Biochemist: The target is a DUF6950 domain-containing protein: MSGRFHPAVERARARWRSEPFAWGAADCIISVCDYLLDRTGIDPAAPWRGSYCTPEGAEAICLRHGAALGLMRHGMARAGFVPGEPVPGAAVVVDMFGHEITGIFLGGRQTMLRLEGRGLVDWPAPVLEAWPCA

The starting antibody Fv is: VH: QVQLVQSGAEVKKPGASVKVSCKGSGYSIDYYGDHWVRQAPGQRLEWIGEIVPILGSIRYNQKFKGRVTLTVDISASTAYMELSSLRSEDTAVYYCARRVEPERGSLIWGQGTLVTVSS VL: DVVMTQSPLSLPVTPGEPASISCRSSQSPLNSYLSNYLNWYLQKPGQSPQLLIYGIKYRASGVPDRFSGSGSGTDFTLKISRVEAEDVGVYYCMQRFRGRNTFGQGTKVEIK

Here is the predicted structure of the unmutated complex.
């Protein structure tokens, strides 16, 4: 029935729906990197995984690389992922009210996000950069 | 018609606190967050901070860190800015500006609230 | 921190003539998408600010087409193709960076 997405997308959605948000363990960046690790066996977050557990710590690590996009570019390049078109299942960084948020692109201008407080949302945000993982 | 109404002018002594409210009215209830901005007499606009409830995000200008608190009451469509340990330099008109669409390009402003800090 | 520098700070104009306002950011765009978050505001005398231009070049709802924005990198420009008397006020650029916003000094536009 829902075979239009890679099974790792469906597993991520189930986890984001049922498990709470946690800075450093289950925030938007770590959750997308968990999806990539599940899907590909490669962890783009390896250089910073486990290095923070607060929103202040997350901001500090992002600032070292300019912003959340800079951090993702660093991890993705080191892990060998190449930027490309936003296809369904791609890891993306989107612009949400001037904040850079990581997510999983679903197609149809929708991105699956894991947000503090709201948890799992599908949101129509502009894609800043995409990494297809085919 | 969406309209923002701020609380009235206040006169405060140094060391006191002020809490300015910003209430939405009309038929639109969707809102994604507020900026707070002030303008001292004859000075430029100065950004105080931002609260974005859907992201669980509150950001402050470092100049005000430790003295400013932003909160919202989503069910009342009302945002609050509280500034503590007031100084004469805090005399300004305080504005709220609200995002009522998910995309950029629409931002509505309150009428402004004059806060005067004098001995 | 980002520093936004506007030029000129005072701009006397004649109705019907063009006007141009420059804004320069201290923040490099090479590390960030953030050059696209440059906005222009107008504060008419005695009024709240109003958004004119967002994302460098996009006019906000209800803004006349005589207003245009351009720029890239750290250098941005607001142009008014034919100034009207109602365009007087203080114009501010603002850059958004990592959820933080910084206004320029303002450019006061007034009739000669």
């Amino acid at each position: 029935m829902s075979g239009r997405f890679h099974p790792a997308v469906e597993r991520a959605r189930a986890r984001w729906r049922s498990e709470p948000f946690a800075w450093g363990a289950a925030d938007c960046i770590i959750s997308v990197c968990d999806y990539l690790l599940d899907r590909t066996g490669i962890d783009p977050a390896a250089p910073w995984r486990g290095s923070y557990c607060t929103p202040e710590g997350a901001e500090a690590i992002c600032l070292r690389h300019g912003a959340a996009l800079g951090l993702m570019r660093h991890g993705m390049a080191r892990a060998g992922f190449v930027p490309g078109e936003p296809v369904p299942g791609a890891a993306v960084v989107v612009d949400m009210f001037g904040h850079e948020i990581t997510g999983i692109f679903l197609g149809g201008r929708q991105t699956m996000l894991r947000l503090e407080g709201r948890g799992l949302v599908d949101w129509p945000a502009p894609v800043l950069e995409a990494w297809p993982c085919a | 018609q969406v309209q923002l109404v701020q609380s009235g002018a206040e006169v405060k002594k140094p060391g006191a606190s002020v809490k300015v409210s910003c209430k939405g009215s009309g038929y639109s209830i969707d809102y994604y967050g507020d900026h707070w901005v002030r303008q001292a007499p004859g000075q430029r606009l100065e950004w105080i901070g931002e609260i974005v409830p859907i992201l669980g995000s509150i950001r402050y200008n470092q100049k005000f860190k430790g003295r400013v608190t932003l909160t919202v009451d989503i069910s009342a469509s009302t945002a609050y800015m509280e500034l503590s340990s007031l100084r004469s330099e805090d005399t300004a008109v305080y504005y709220c500006a609200r995002r009522v669409e998910p995309e950029r390009g629409s931002l509505i402003w309150g009428q402004g609230t004059l806060v005067t800090v004098s001995s | 921190d980002v520093v936004m520098t506007q030029s000129p700070l005072s701009l006397p104009v004649t109705p019907g003539e063009p006007a141009s306002i420059s804004c320069r950011s201290s923040q490099s765009p090479l590390n960030s998408y953030l050059s696209n978050y440059l906005n222009w505001y107008l504060q008419k005398p005695g009024q709240s600010p109003q958004l004119l231009i967002y994302g460098i070049k996009y006019r906000a709802s209800g803004v006349p087409d005589r207003f245009s924005g351009s720029g890239s990198g750290t250098d941005f420009t607001l142009k008014i193709s034919r100034v009207e008397a109602e365009d007087v006020g203080v114009y501010y650029c603002m850059q958004r960076f990592r959820g933080r916003n910084t206004f320029g000094q303002g450019t006061k536009v007034e009739i000669k």

Structural biologist: Every structure and binding effect here is computed rather than measured.

Biochemist: Numbering each chain sequentially, with H: and L: for heavy and light and target residues unprefixed, what does H:R99L do?

Structural biologist: H:Arg99 rests against target Phe97. Predicted affinity falls. Leucine still meets that ring, so the contacts don't explain the loss.

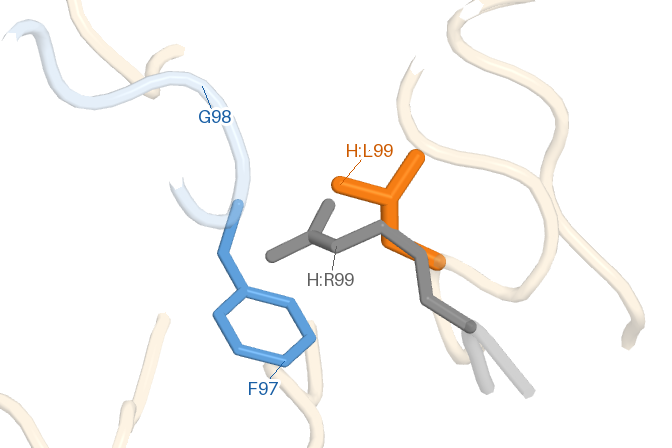
H:R99L near Phe97 and Gly98, with the old side chain gray, the new one orange and target residues blue. Only one of the repeated predictions is pictured each time, with dashes for its possible hydrogen bonds; a bond that most other predictions lack is treated as absent in the text.

Biochemist: What about H:I54F?

Structural biologist: H:Ile54, in CDR-H2, nestles among Met96, Phe97, Leu115, Arg118 and Trp123. The mutation is predicted to destabilize the complex greatly. No reliable pose emerges; perhaps this largely hydrophobic patch cannot accommodate a bulky ring.

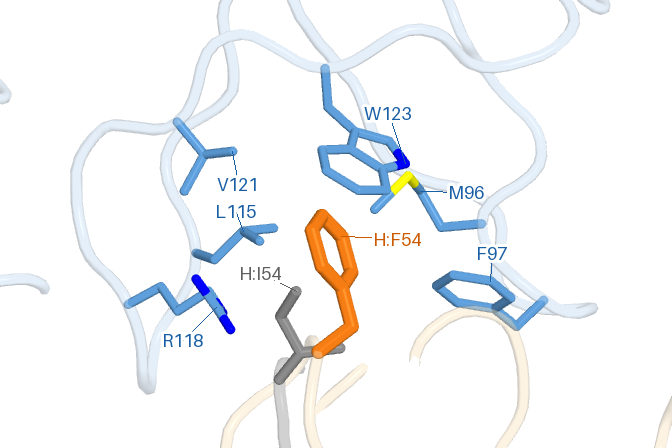
H:I54F amid Met96, Phe97, Leu115, Arg118 and Trp123.

Biochemist: And H:Y32W, H:E50K and H:L55R together?

Structural biologist: H:Tyr32 touches Phe97 and Trp123, H:Glu50 hydrogen-bonds to His99, and H:Leu55 contacts Met96, His99 and Leu115. Predicted affinity falls sharply, and the pose is uncertain. Reversing a charge or burying a new one could be costly, but no mutation is isolated.

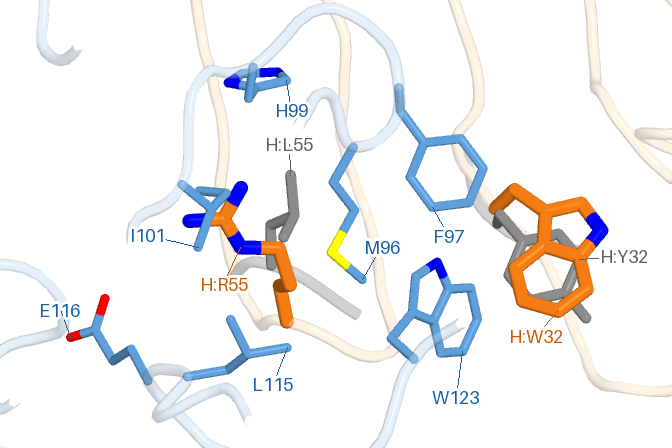
H:L55R and H:Y32W with Met96, Phe97, His99, Leu115 and Trp123.

Biochemist: How do H:I54F, H:R104K and L:R100G fare?

Structural biologist: H:Ile54 occupies its hydrophobic patch, H:Arg104 grazes Asp95, and L:Arg100 has no lasting contact. This variant is predicted to bind much more weakly, with no dependable pose. The phenylalanine could suffice, given its effect alone.

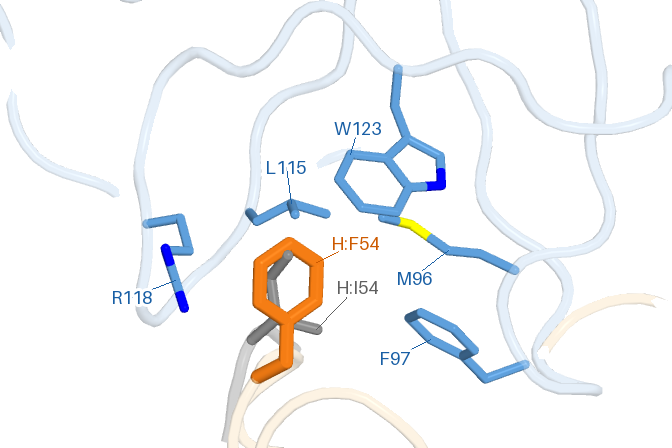
H:I54F beside Met96, Phe97, Leu115, Arg118 and Trp123.

Biochemist: What happens with L:N31I?

Structural biologist: L:Asn31, in CDR-L1, only brushes His65. Predicted affinity decreases. The variant cannot be placed reliably, and so faint a contact explains little.

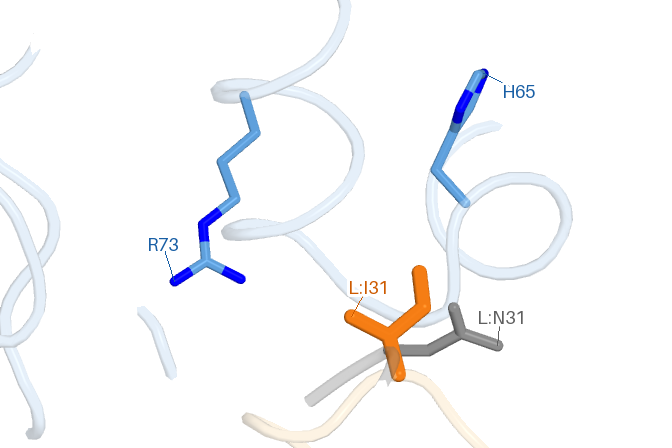
L:N31I near His65 and Arg73.

Biochemist: And H:E50H with H:P102Y?

Structural biologist: H:Glu50 hydrogen-bonds to His99, while H:Pro102 in CDR-H3 skims Phe97 and Trp123. The pair is predicted to destabilize the complex severely. Without a trustworthy pose, a lost hydrogen bond or crowding by tyrosine remains conjecture.

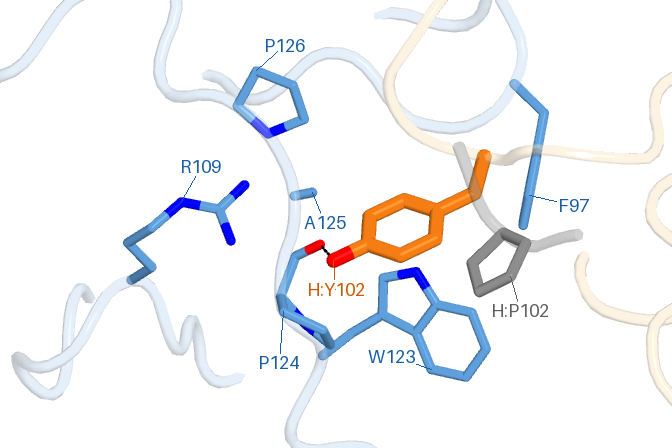
H:P102Y near Phe97, Trp123 and Pro124.

Biochemist: What of H:I54E with L:R98T?

Structural biologist: H:Ile54 sits in the patch around Phe97; L:Arg98 touches Leu63 and hydrogen-bonds to the Gly66 backbone. Predicted affinity decreases steeply, leaving the pose unresolved. Burying a carboxylate is plausibly expensive, though losing the arginine may also matter.

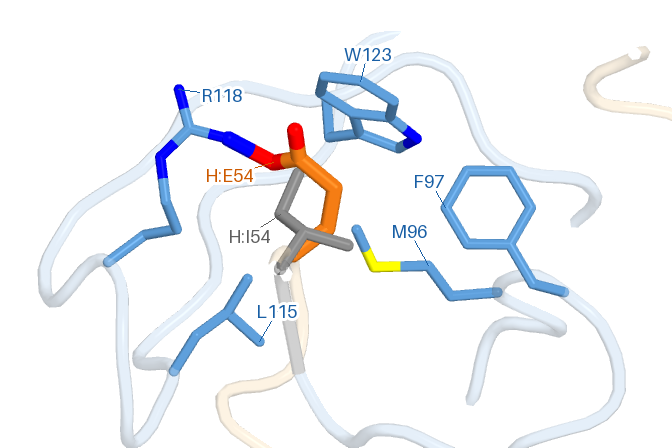
H:I54E among Met96, Phe97, Leu115, Arg118 and Trp123.

Biochemist: What does H:Y31R do?

Structural biologist: H:Tyr31, in CDR-H1, has no consistent target contact. Predicted affinity rises, making this the best design so far. Arginine lies against Trp123, possibly as a cation–π pair. Elsewhere, L:Leu34 gains contact with Leu128, and H:Tyr32 eases off Phe97.

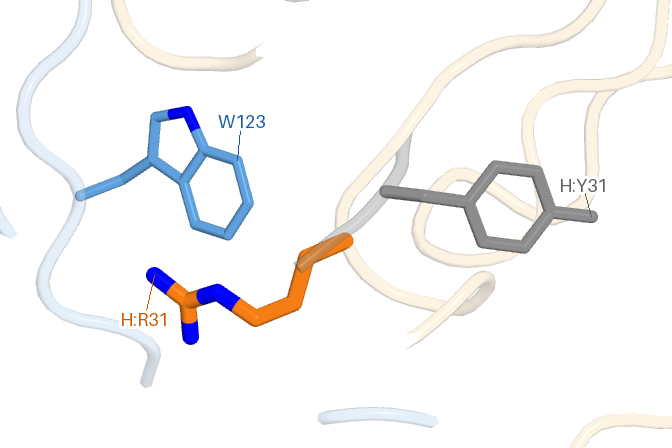
H:Y31R beside Trp123.

Biochemist: Keeping H:Arg31, what about L:Y33R, L:L34H and L:R96G?

Structural biologist: L:Tyr33 contacts Leu69 and Leu128; L:Leu34 contacts Asp95, Glu100 and Leu128; L:Arg96 brushes Phe97, Gly98 and His99. The variant is predicted to bind more weakly. L:Arg33 merely grazes Arg73 and the other two disengage, so lost packing around Leu128 may be responsible.

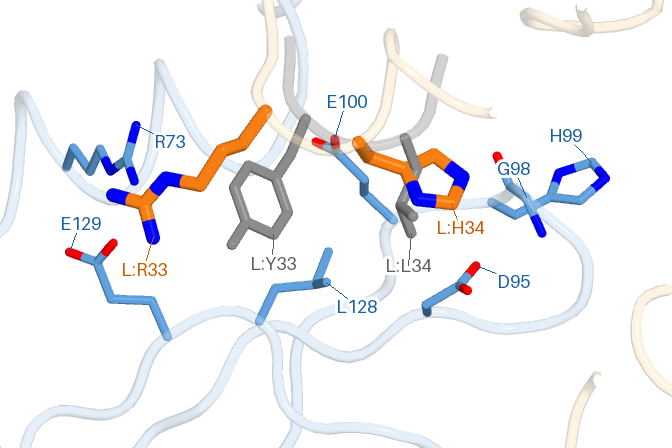
L:L34H and L:Y33R with Arg73, Asp95, Glu100 and Leu128.

Biochemist: And H:V52I with H:R99Q?

Structural biologist: H:Val52 and H:Arg99 both lean on Phe97. The pair is predicted to stabilize the complex and joins the best design so far. Both replacements still touch Phe97. Isoleucine may fill more space, and glutamine keeps a fairly long polar side chain without the charge, but their effects aren't separated.

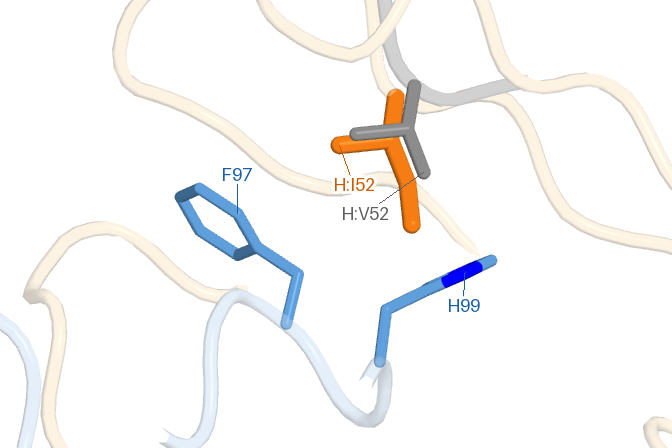
H:V52I near Phe97 and His99.

Biochemist: How about H:R31S with H:Q99N?

Structural biologist: H:Arg31 lies on Trp123, and H:Gln99 on Phe97. Predicted affinity falls a long way. Serine only skims Phe97 and Trp123, while asparagine retains Phe97. The pose shifts, adding hydrogen bonds to Arg118, Asp95 and Phe97 but losing packing against Pro124 and Asp95. Those bonds apparently cannot make up for the looser fit.

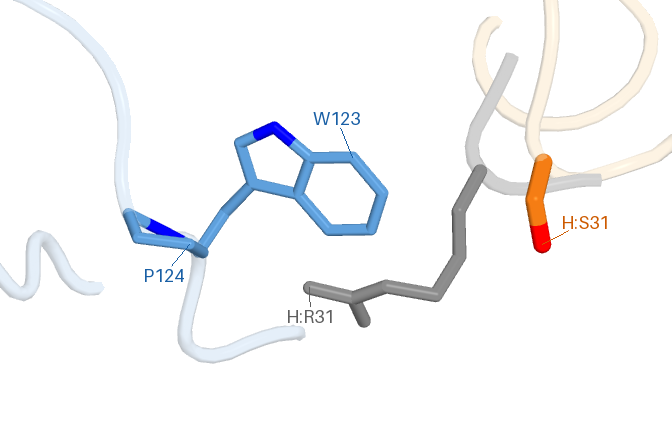
H:R31S near Trp123 and Pro124.

Biochemist: What follows from H:I54S, H:E103D and L:L34G?

Structural biologist: H:Ile54 contacts Met96, Phe97, Arg118 and Trp123, and H:Glu103 grazes Pro126. L:Leu34 touches Asp95, Gly98, His99, Glu100 and Leu128, its backbone hydrogen-bonding to Glu100. This variant is predicted to bind far more weakly. Its placement is unclear, but trimming two hydrophobic side chains probably removes useful packing.

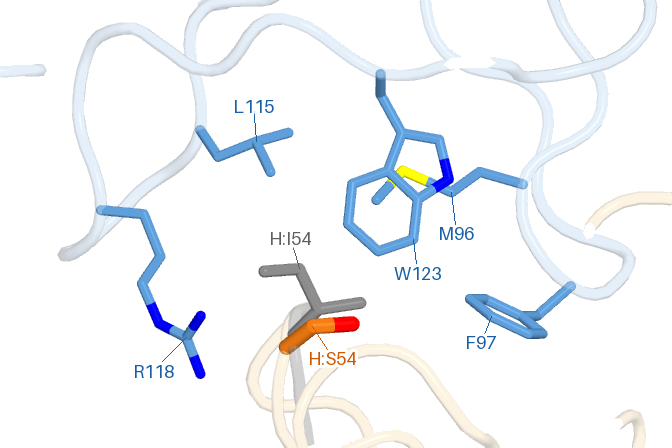
H:I54S with Met96, Phe97, Leu115, Arg118 and Trp123.

Biochemist: And H:P102T?

Structural biologist: H:Pro102 now rests on Pro124. Predicted affinity is essentially unchanged, so proline stays. Threonine lightly touches Asp95, Phe97 and Trp123 through Pro126, while H:Arg104 loses its packing against Asp95; gains and losses may cancel.

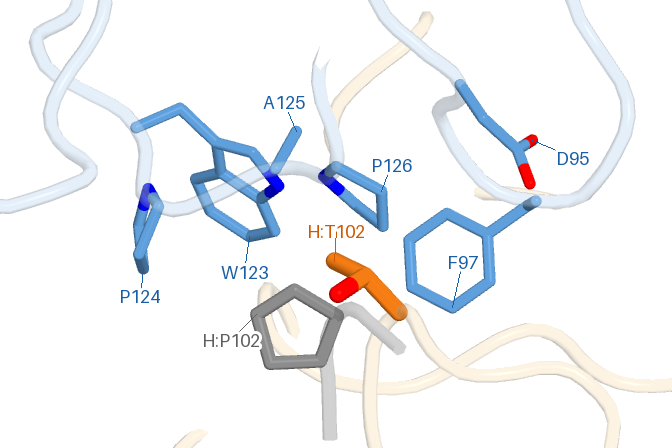
H:P102T near Asp95, Phe97, Trp123 and Pro124.

Biochemist: What about H:R31S, L:L30D and L:Y33R?

Structural biologist: H:Arg31 contacts Trp123, L:Leu30 meets Gly66, and L:Tyr33 lies against Leu69 and Leu128. Predicted affinity decreases. Serine just brushes Phe97 and Trp123, and neither light-chain replacement holds a contact. L:Arg96 gains a hydrogen bond to His99 as L:Leu34 loses its bond to Glu100. Reduced packing is the likely cost.

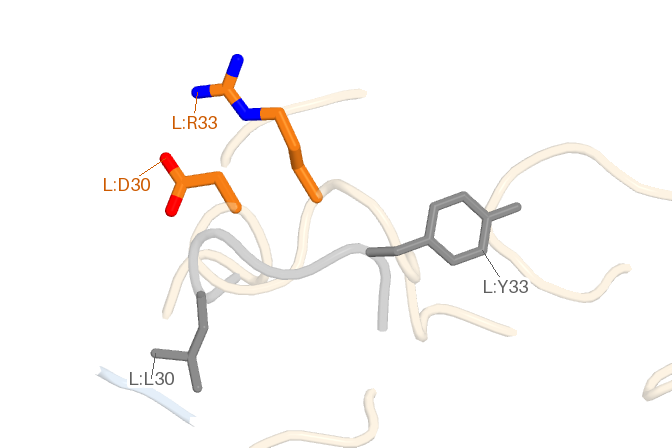
L:Y33R and L:L30D, with no target residue close enough to draw.

Biochemist: How does H:I52T with H:S57D fare?

Structural biologist: H:Ile52 presses on Phe97, and H:Ser57 grazes His99. These mutations are predicted to destabilize the complex substantially. No convincing pose results; polarity beside Phe97 may be unwelcome, though the added charge could contribute.

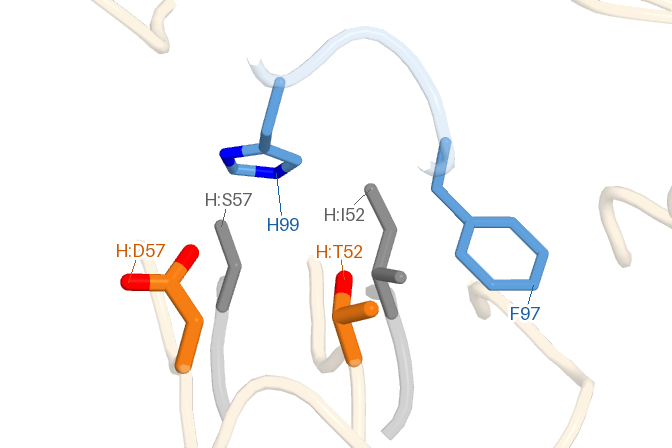
H:I52T and H:S57D near Phe97 and His99.

Biochemist: And H:Y32S, H:P102T and L:N31Y?

Structural biologist: H:Tyr32 skims Phe97, H:Pro102 rests on Pro124, and L:Asn31 brushes His65, Gly70 and Arg73. Predicted affinity increases, and all three are kept. H:Ser32 still skims Phe97, but H:Thr102 fits against Met96, Phe97 and Trp123 and hydrogen-bonds to the Pro124 backbone. L:Tyr31 meets Gly66, and L:Arg96 bonds to His99, while L:Leu34 loses its Asp95 and Gly98 packing and Glu100 bond. Threonine alone is neutral, so perhaps the smaller serine makes room for it, though the new tyrosine could also supply the gain.

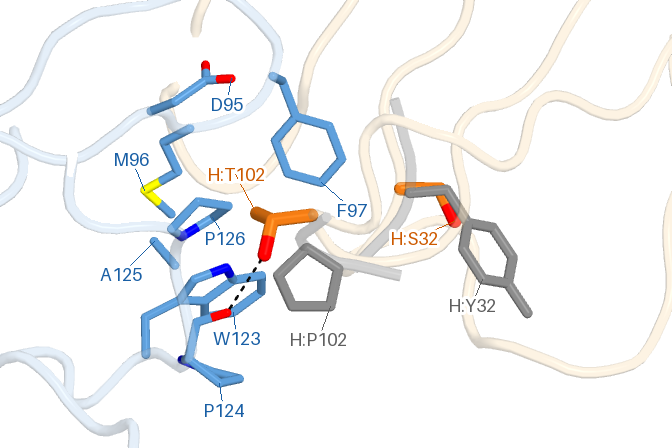
H:P102T and H:Y32S with Met96, Phe97, Trp123 and Pro124.

Biochemist: Which design is best overall?

Structural biologist: That one, predicted to bind far more tightly than the start, with a confidently modelled interface. It carries H:Y31R, H:Y32S, H:V52I, H:R99Q, H:P102T and L:N31Y: VH: QVQLVQSGAEVKKPGASVKVSCKGSGYSIDRSGDHWVRQAPGQRLEWIGEIIPILGSIRYNQKFKGRVTLTVDISASTAYMELSSLRSEDTAVYYCARQVETERGSLIWGQGTLVTVSS VL: DVVMTQSPLSLPVTPGEPASISCRSSQSPLYSYLSNYLNWYLQKPGQSPQLLIYGIKYRASGVPDRFSGSGSGTDFTLKISRVEAEDVGVYYCMQRFRGRNTFGQGTKVEIK

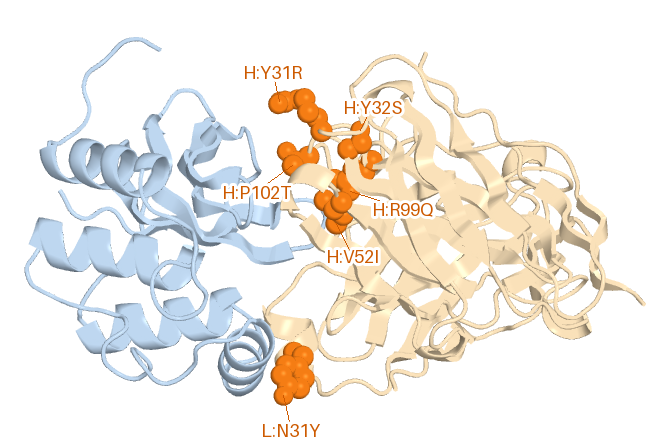
The final complex, with the target pale blue, the binder pale orange and side chains differing from the start as orange spheres.

Biochemist: What does this target want from a binder?

Structural biologist: The predictions favor aliphatic side chains on the patch around Met96, Phe97 and Trp123, supplied by H:Ile52, H:Ile54 and H:Leu55, with H:Arg31 against Trp123. H:Gln99 and H:Thr102 add neutral polar side chains by Phe97, although their benefit, like that of H:Ile52, H:Ser32 and L:Tyr31, appears only in combinations.

Polar partners surround this core in the model: H:Asp30 and H:Arg104 form salt bridges with Arg118 and Asp95 respectively, H:Glu50 and L:Arg96 hydrogen-bond to His99, and L:Tyr37 to Glu100.

The predictions disfavor phenylalanine at H:54, leucine at H:99 and isoleucine at L:31. Less certainly, since the mutations come in groups, they argue against polar or charged residues at H:52, H:54 and H:55, replacing H:Glu50, shortening H:Arg31, and giving up the hydrophobic side chains of L:Tyr33 and L:Leu34.